# Substitutions in a minibinder against archaeal Sm protein B

The target was Sm protein B from Archaea, a member of a family of RNA-binding proteins.

Target sequence, possibly one domain of the protein: MDSSRPLDALNNSRGKRVIVDLKNGWRFVGKLHAFDIHINTVLEEAEEYEPKNKTVITQVDEKTSEQVVLGDKELKRKLGTVFIRGDTITNISVQ

The site lay across several of the target's strands and their adjoining loops, where a 64-residue minibinder rested two helices.

Starting design: SEEDVFDAQEEDLEYFKESLEDEIEELEDGDDEETKEELENYKDSLEVVEKMLEKFEEERRRNQ

In silico complex, binder last:
Amino acid sequence: MDSSRPLDALNNSRGKRVIVDLKNGWRFVGKLHAFDIHINTVLEEAEEYEPKNKTVITQVDEKTSEQVVLGDKELKRKLGTVFIRGDTITNISVQ
Amino acid sequence: SEEDVFDAQEEDLEYFKESLEDEIEELEDGDDEETKEELENYKDSLEVVEKMLEKFEEERRRNQ
């Protein structure tokens, strides 16, 4: 019998900080406050992270530098309570 | 515009509320401990969504 309980992981994460990755590359981090079977999600104390490729120049020796592109996300702004549509989410994990 | 964003978010929250109400109704008759815990989590989620909708309704009333 297929049930709506595929969300057991989310049920266990209620009240914890989670990382929500979106289809557009953005990321939200916040306390899991509400969710449904469609993964519509409300976070508290949410932080919004922008998808950024950062270029870091690493000095290999005194005459040589190497450019390294880091695929990190960058904190864009802090938010309070945020609603995130489930159809925009690719992944939710516990922080 | 802010009004268009406001209306879209309110509609999404109303759908969210309906989804939670359906899940709660589906689970209310369960008697095992896992179902009771899940039901409580969805009820807490519903309370959150209802409070958010109350804020949207207050803002709508104020702008009328």

All structures and effects on binding described here came from a structure prediction model, so they are plausible estimates rather than measurements.

At the start, Phe16 in the binder's first helix sat among target Ala34, Phe35, Asp36, Asn40 and Phe83, while binder Asp12 formed a salt bridge with target Arg85. The second helix ran past target Arg14, His33, Val42 and Thr81. Each trial was made on, and compared with, the best design so far, called the reference.

## Trial 1: aspartate 4 to histidine, methionine 52 to phenylalanine

Changing aspartate 4 to histidine and methionine 52 to phenylalanine gave a design that ranked higher than the start. Binder Asp4 had made no lasting contact. His4 lay against target Leu79 and Val82 and formed backbone hydrogen bonds with Thr81 and Phe83, pairing a binder strand with a target strand. Binder Glu2, Val5 and Phe6 also joined the interface.

In the second helix, Phe52 kept methionine's contacts with target Val42 and Thr81 and added Phe83, a suitable partner for an aromatic ring. This trial could not divide the credit, and both substitutions were carried forward.

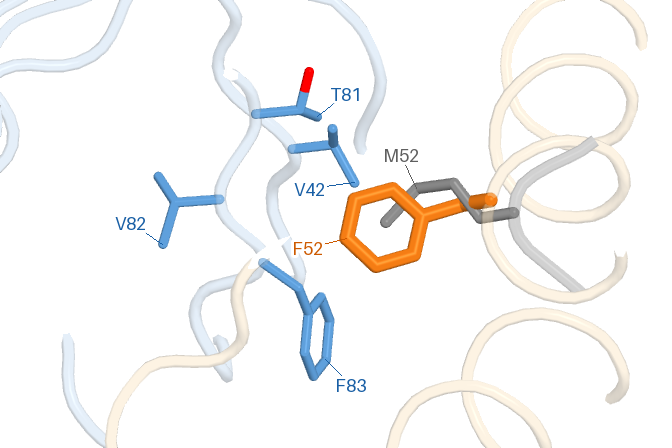
Methionine 52 to phenylalanine, with the old side chain in gray, the new one in orange, and target Val42, Thr81, Val82 and Phe83 in blue. Each close-up shows one of several predicted models, with close polar atoms joined by dashes; the text goes by what most predictions agree on, which may be fewer bonds.

## Trial 2: phenylalanine 6 to valine, phenylalanine 16 to tyrosine

With phenylalanine 6 changed to valine and phenylalanine 16 to tyrosine, the design ranked far lower. Binder Phe6 had reached from the strand to target Leu22, Trp26 and Phe28, and binder Phe16 had occupied the middle of the site. The variant could not be placed reliably. Valine may have been too short for that hydrophobic patch, or the tyrosine hydroxyl may have fitted poorly. Neither was kept.

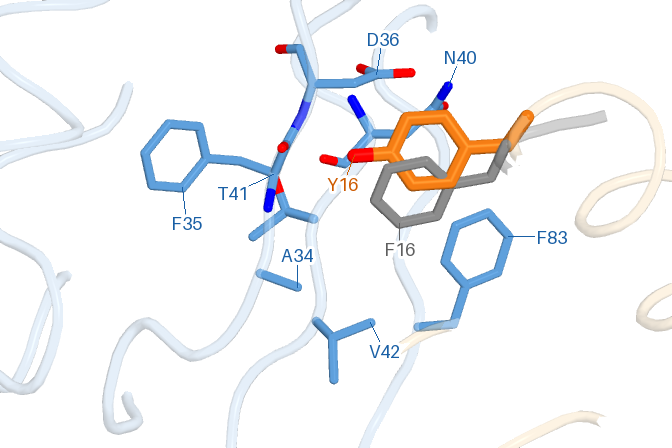
Phenylalanine 16 to tyrosine, overlaid on the reference pose near target Phe35, Asp36, Asn40 and Phe83.

## Trial 3: phenylalanine 6 to tyrosine, phenylalanine 16 to leucine

Phenylalanine 6 to tyrosine, combined with phenylalanine 16 to leucine, made binding far less likely by the model. No dependable pose emerged. Leucine is hydrophobic but lacks the broad ring that had lain against target Phe35 and Phe83, while tyrosine added a polar group to a ring that had touched target Leu22. Either could have been responsible, and the reference stood.

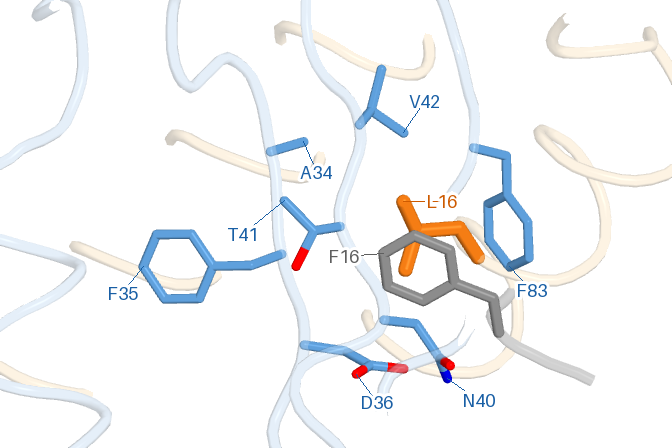
Phenylalanine 16 to leucine, with target Ala34, Phe35, Asn40 and Phe83.

## Trial 4: aspartate 44 to leucine

The single substitution of aspartate 44 to leucine was far inferior by the score. Asp44, in the binder's second helix, had only grazed target Arg14, and the variant's placement was uncertain. The contacts did not explain so large a drop, although a negative charge near the arginine may have mattered. Aspartate stayed.

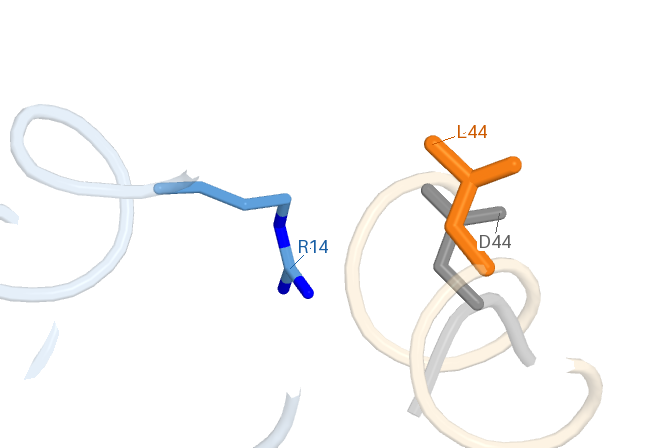
Aspartate 44 to leucine beside target Arg14.

## Trial 5: histidine 4 to aspartate

Returning histidine 4 to aspartate ranked far lower. Binder His4 had rested on target Leu79 and Val82, and without it the model found no convincing arrangement. A short, charged side chain presumably suited these nonpolar neighbours poorly, and aspartate also tends to disfavor strands. Because binder Phe52 was still present, this trial showed that His4 mattered in its own right, and it was retained.

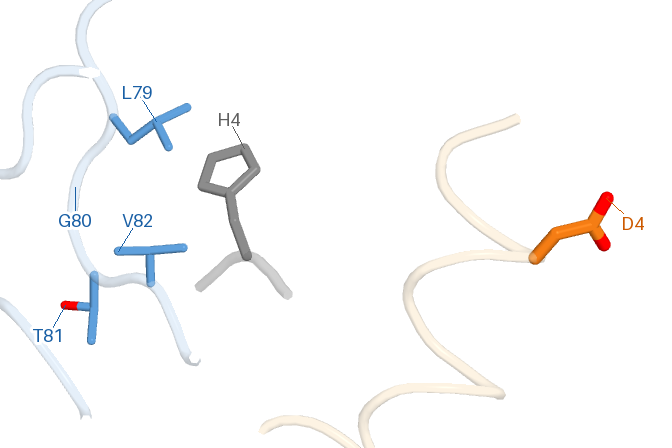
Histidine 4 to aspartate, overlaid on the reference pose along target Leu79, Gly80, Thr81 and Val82.

## Trial 6: aspartate 12 to isoleucine

After the change of aspartate 12 to isoleucine, the design was much less likely to bind, by the model. In the binder's first helix, Asp12 had touched target Phe83 and Arg85. The variant had no trustworthy pose and was set aside. A branched hydrocarbon was probably a poor replacement for a carboxylate beside the positive arginine.

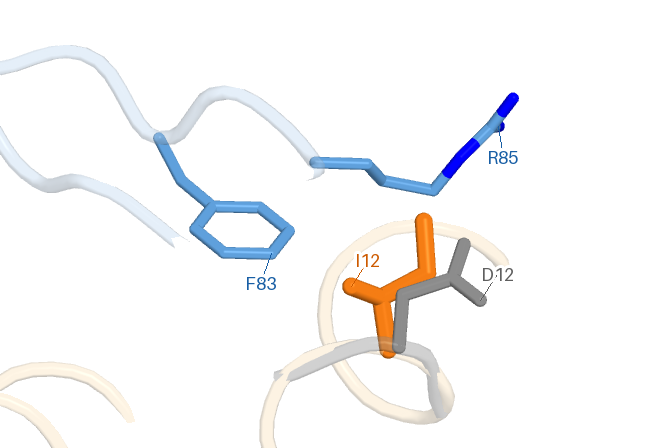
Aspartate 12 to isoleucine, overlaid on the reference pose beside target Phe83 and Arg85.

## Trial 7: phenylalanine 16 to arginine, phenylalanine 52 to histidine

Phenylalanine 16 to arginine and phenylalanine 52 to histidine together proved far inferior by the score. The two binder rings, one from each helix, had both contacted target Phe83. Charged or polar replacements plausibly broke up this hydrophobic cluster, though no reliable structure was available to show it. Both phenylalanines remained.

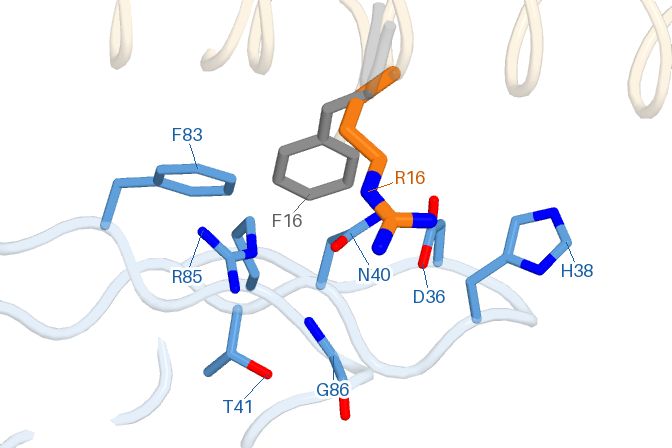
Phenylalanine 16 to arginine, overlaid on the reference pose among target Asp36, His38, Asn40, Phe83 and Arg85.

## Trial 8: tyrosine 15 to threonine, asparagine 41 to leucine

The variant carrying tyrosine 15 to threonine and asparagine 41 to leucine ranked far below the reference. Binder Tyr15 had leaned on target His38, and binder Asn41 had hydrogen-bonded to target Arg14. The model could not settle on a new pose. Threonine's shorter reach or leucine's inability to form side-chain hydrogen bonds might have accounted for the loss, and both were dropped.

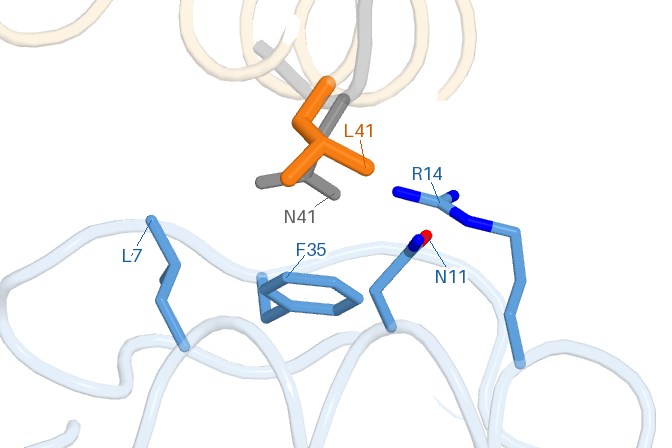
Asparagine 41 to leucine, with target Leu7, Asn11, Arg14 and Phe35.

## Trial 9: histidine 4 to tyrosine, aspartate 7 to glutamate

Changing histidine 4 to tyrosine and aspartate 7 to glutamate left the design far less likely to bind, by the model. Binder His4 had lain along the target strand, and Asp7, in the following binder loop, had made a backbone hydrogen bond to target Arg85. The larger replacements may have disturbed this segment, but the pose was too uncertain to tell. The reference was unchanged.

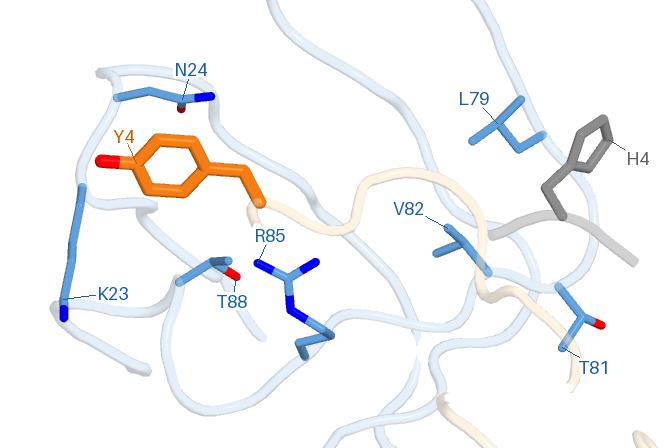
Histidine 4 to tyrosine, overlaid on the reference pose with target Asn24, Leu79, Thr81 and Val82.

## Trial 10: glutamate 23 to glutamine, glutamate 38 to tyrosine

Glutamate 23 to glutamine, together with glutamate 38 to tyrosine, was superior by the score. In the first helix, Gln23 touched target Ile37 just as glutamate had. In the second, Glu38 had lacked a steady partner, whereas Tyr38 lay against target Leu7, Asp8 and Asn11 and hydrogen-bonded to Asp8 and the backbone there.

Tyrosine offers both a packing surface and a hydroxyl, and removing negative charges may also have eased repulsion from target Asp8 and Asp36. Neither substitution was tested alone, and both entered the reference.

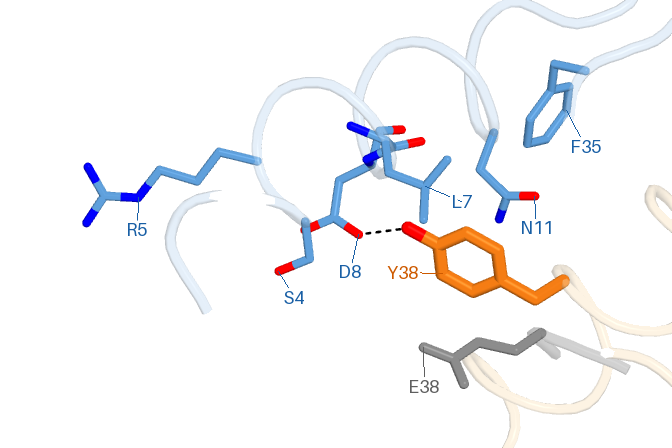
Glutamate 38 to tyrosine, with target Arg5, Leu7, Asp8 and Asn11.

## Trial 11: serine 45 to aspartate

Serine 45 to aspartate made the design more likely to bind, by the model. Ser45, in the binder's second helix, had touched target Ala34 and hydrogen-bonded to the backbone of Phe35. Asp45 stayed against Ala34 and added a salt bridge with target Arg14, the likely source of the gain. Elsewhere, binder Gln23 gained a hydrogen bond to the backbone of target Ile37, and binder Tyr38 traded target Leu7 for Arg5. This variant became the reference.

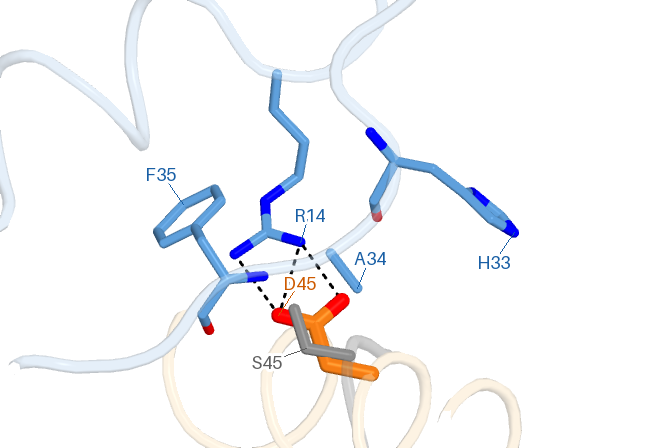
Serine 45 to aspartate, with target Arg14, His33, Ala34 and Phe35.

## Trial 12: phenylalanine 16 to tyrosine

On its own, phenylalanine 16 to tyrosine ranked far lower. The binder ring had been surrounded by target Ala34, Phe35, Asp36, Asn40, Val42 and Phe83, and one added hydroxyl left the model without a credible complex. The pocket probably lacked either room or a hydrogen-bond partner for it. This substitution could therefore have sufficed to cause the drop in trial 2. Phenylalanine was kept.

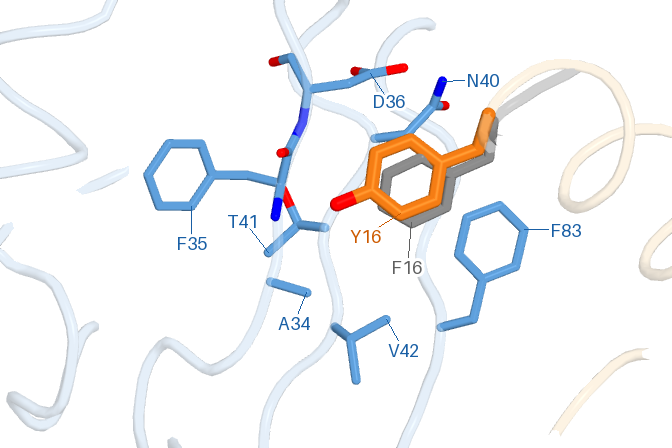
Phenylalanine 16 to tyrosine, overlaid on the reference pose among target Ala34, Asp36, Asn40, Val42 and Phe83.

## Trial 13: tyrosine 15 to lysine, glutamate 34 to lysine

With tyrosine 15 changed to lysine and glutamate 34 to lysine, the design ranked higher. Binder Tyr15 had packed against and hydrogen-bonded to target His38, while Lys15 made no persistent contact. Binder Lys34 rested against target Arg5, which glutamate had only brushed.

These contacts did not readily explain the gain, since a hydrogen bond was lost and two positive residues met. Reducing the binder's large negative charge may have helped. Both lysines were carried forward.

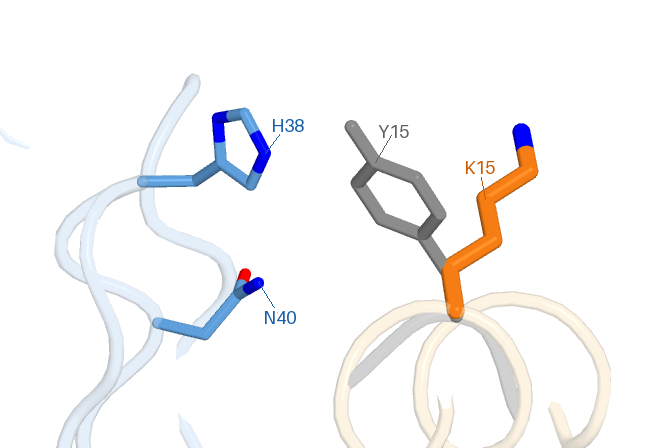
Tyrosine 15 to lysine, with target His38 and Asn40.

## Trial 14: phenylalanine 6 to tyrosine, aspartate 45 to phenylalanine

Pairing phenylalanine 6 to tyrosine with aspartate 45 to phenylalanine gave a design far inferior by the score. Binder Tyr6 kept its strand pairing and its contacts with target Leu22 and Phe28, lost Trp26, and hydrogen-bonded to Asn24. Binder Phe45 gave up the salt bridge to target Arg14 and, in a shifted pose, touched the same target residues that had surrounded binder Phe16. Loss of the charge pair and competition for one pocket were plausible causes. Neither substitution was adopted.

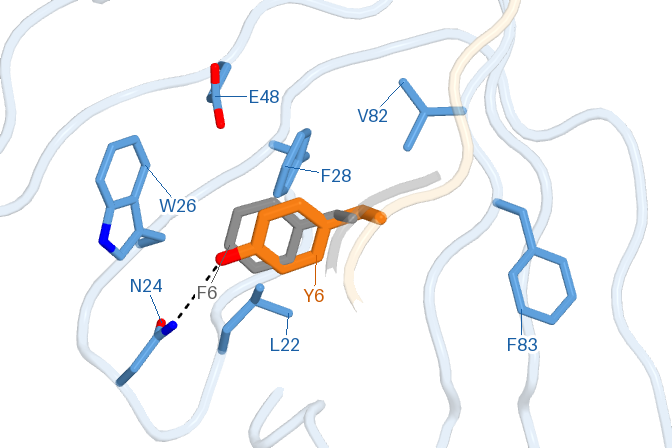
Phenylalanine 6 to tyrosine, with target Leu22, Asn24, Trp26 and Phe28.

## Trial 15: phenylalanine 6 to tyrosine, valine 49 to alanine

Phenylalanine 6 to tyrosine with valine 49 to alanine ranked about level with the reference. Binder Tyr6 again exchanged contact with target Trp26 for a hydrogen bond to Asn24, perhaps an even trade. Position 49, in the second helix, had no regular target contact with either side chain. The tolerance of tyrosine here pointed to binder Phe45 as the main problem in trial 14. The reference stayed in place.

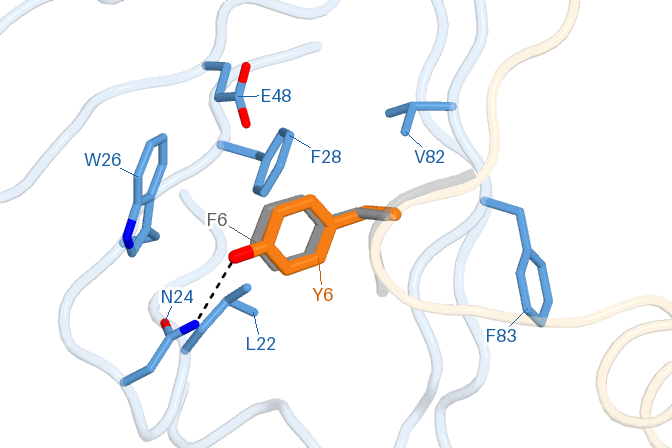
Phenylalanine 6 to tyrosine near target Leu22, Asn24, Trp26 and Phe83.

## Trial 16: phenylalanine 6 to tyrosine, phenylalanine 56 to alanine

Changing phenylalanine 6 to tyrosine and phenylalanine 56 to alanine left binding about as likely as before, by the model. Binder Tyr6 repeated its contacts with target Leu22, Asn24 and Phe28. Neither Phe56 nor Ala56, late in the binder's second helix, engaged the target steadily, which may explain why removing a large ring was tolerated. The reference was retained.

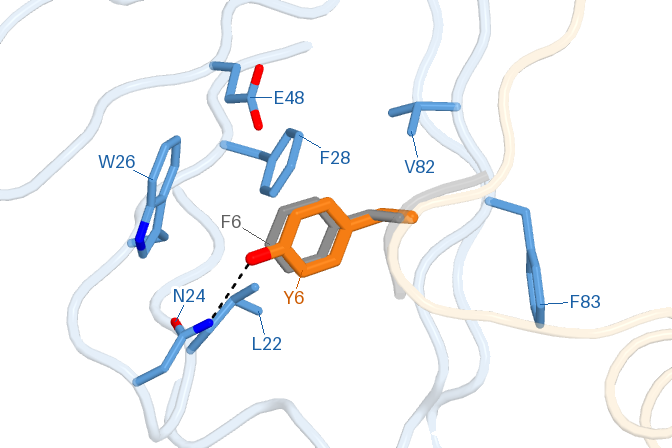
Phenylalanine 6 to tyrosine beside target Asn24, Trp26, Phe28 and Val82.

## The final design

The best design was the one from trial 13, which ranked far higher than the start and had a confidently predicted interface. It differed from the start at His4, Lys15, Gln23, Lys34, Tyr38, Asp45 and Phe52.

Final sequence: SEEHVFDAQEEDLEKFKESLEDQIEELEDGDDEKTKEYLENYKDDLEVVEKFLEKFEEERRRNQ

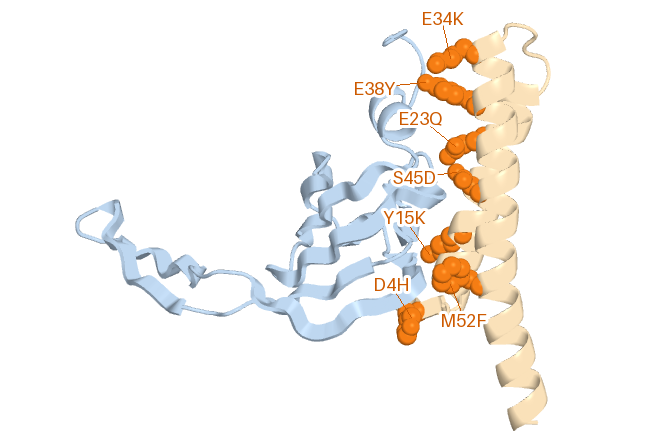
The whole final complex, with the target in pale blue, the binder in pale orange, and side chains that differ from the start as orange spheres.

## What this target wants from a binder

The predictions favored a short binder strand paired with target Thr81 and Phe83, carrying histidine at position 4 and phenylalanine or tyrosine at position 6. Beside it they favored a hydrophobic centre, with binder Phe16 in its pocket and Phe52, never tested alone, also against target Phe83.

Around that centre, the model preferred aspartates at binder position 12, near target Arg85, and at 44 and 45, near target Arg14. Binder Tyr38 and Asn41 supplied further contacts, though the evidence for them came from paired substitutions. Binder positions 49 and 56 accepted alanine.

The predictions argued against aspartate at binder position 4, hydrophobic replacements for the aspartates near the target's arginines, and changes to binder Phe16, where even an added hydroxyl sharply reduced the modelled likelihood of binding.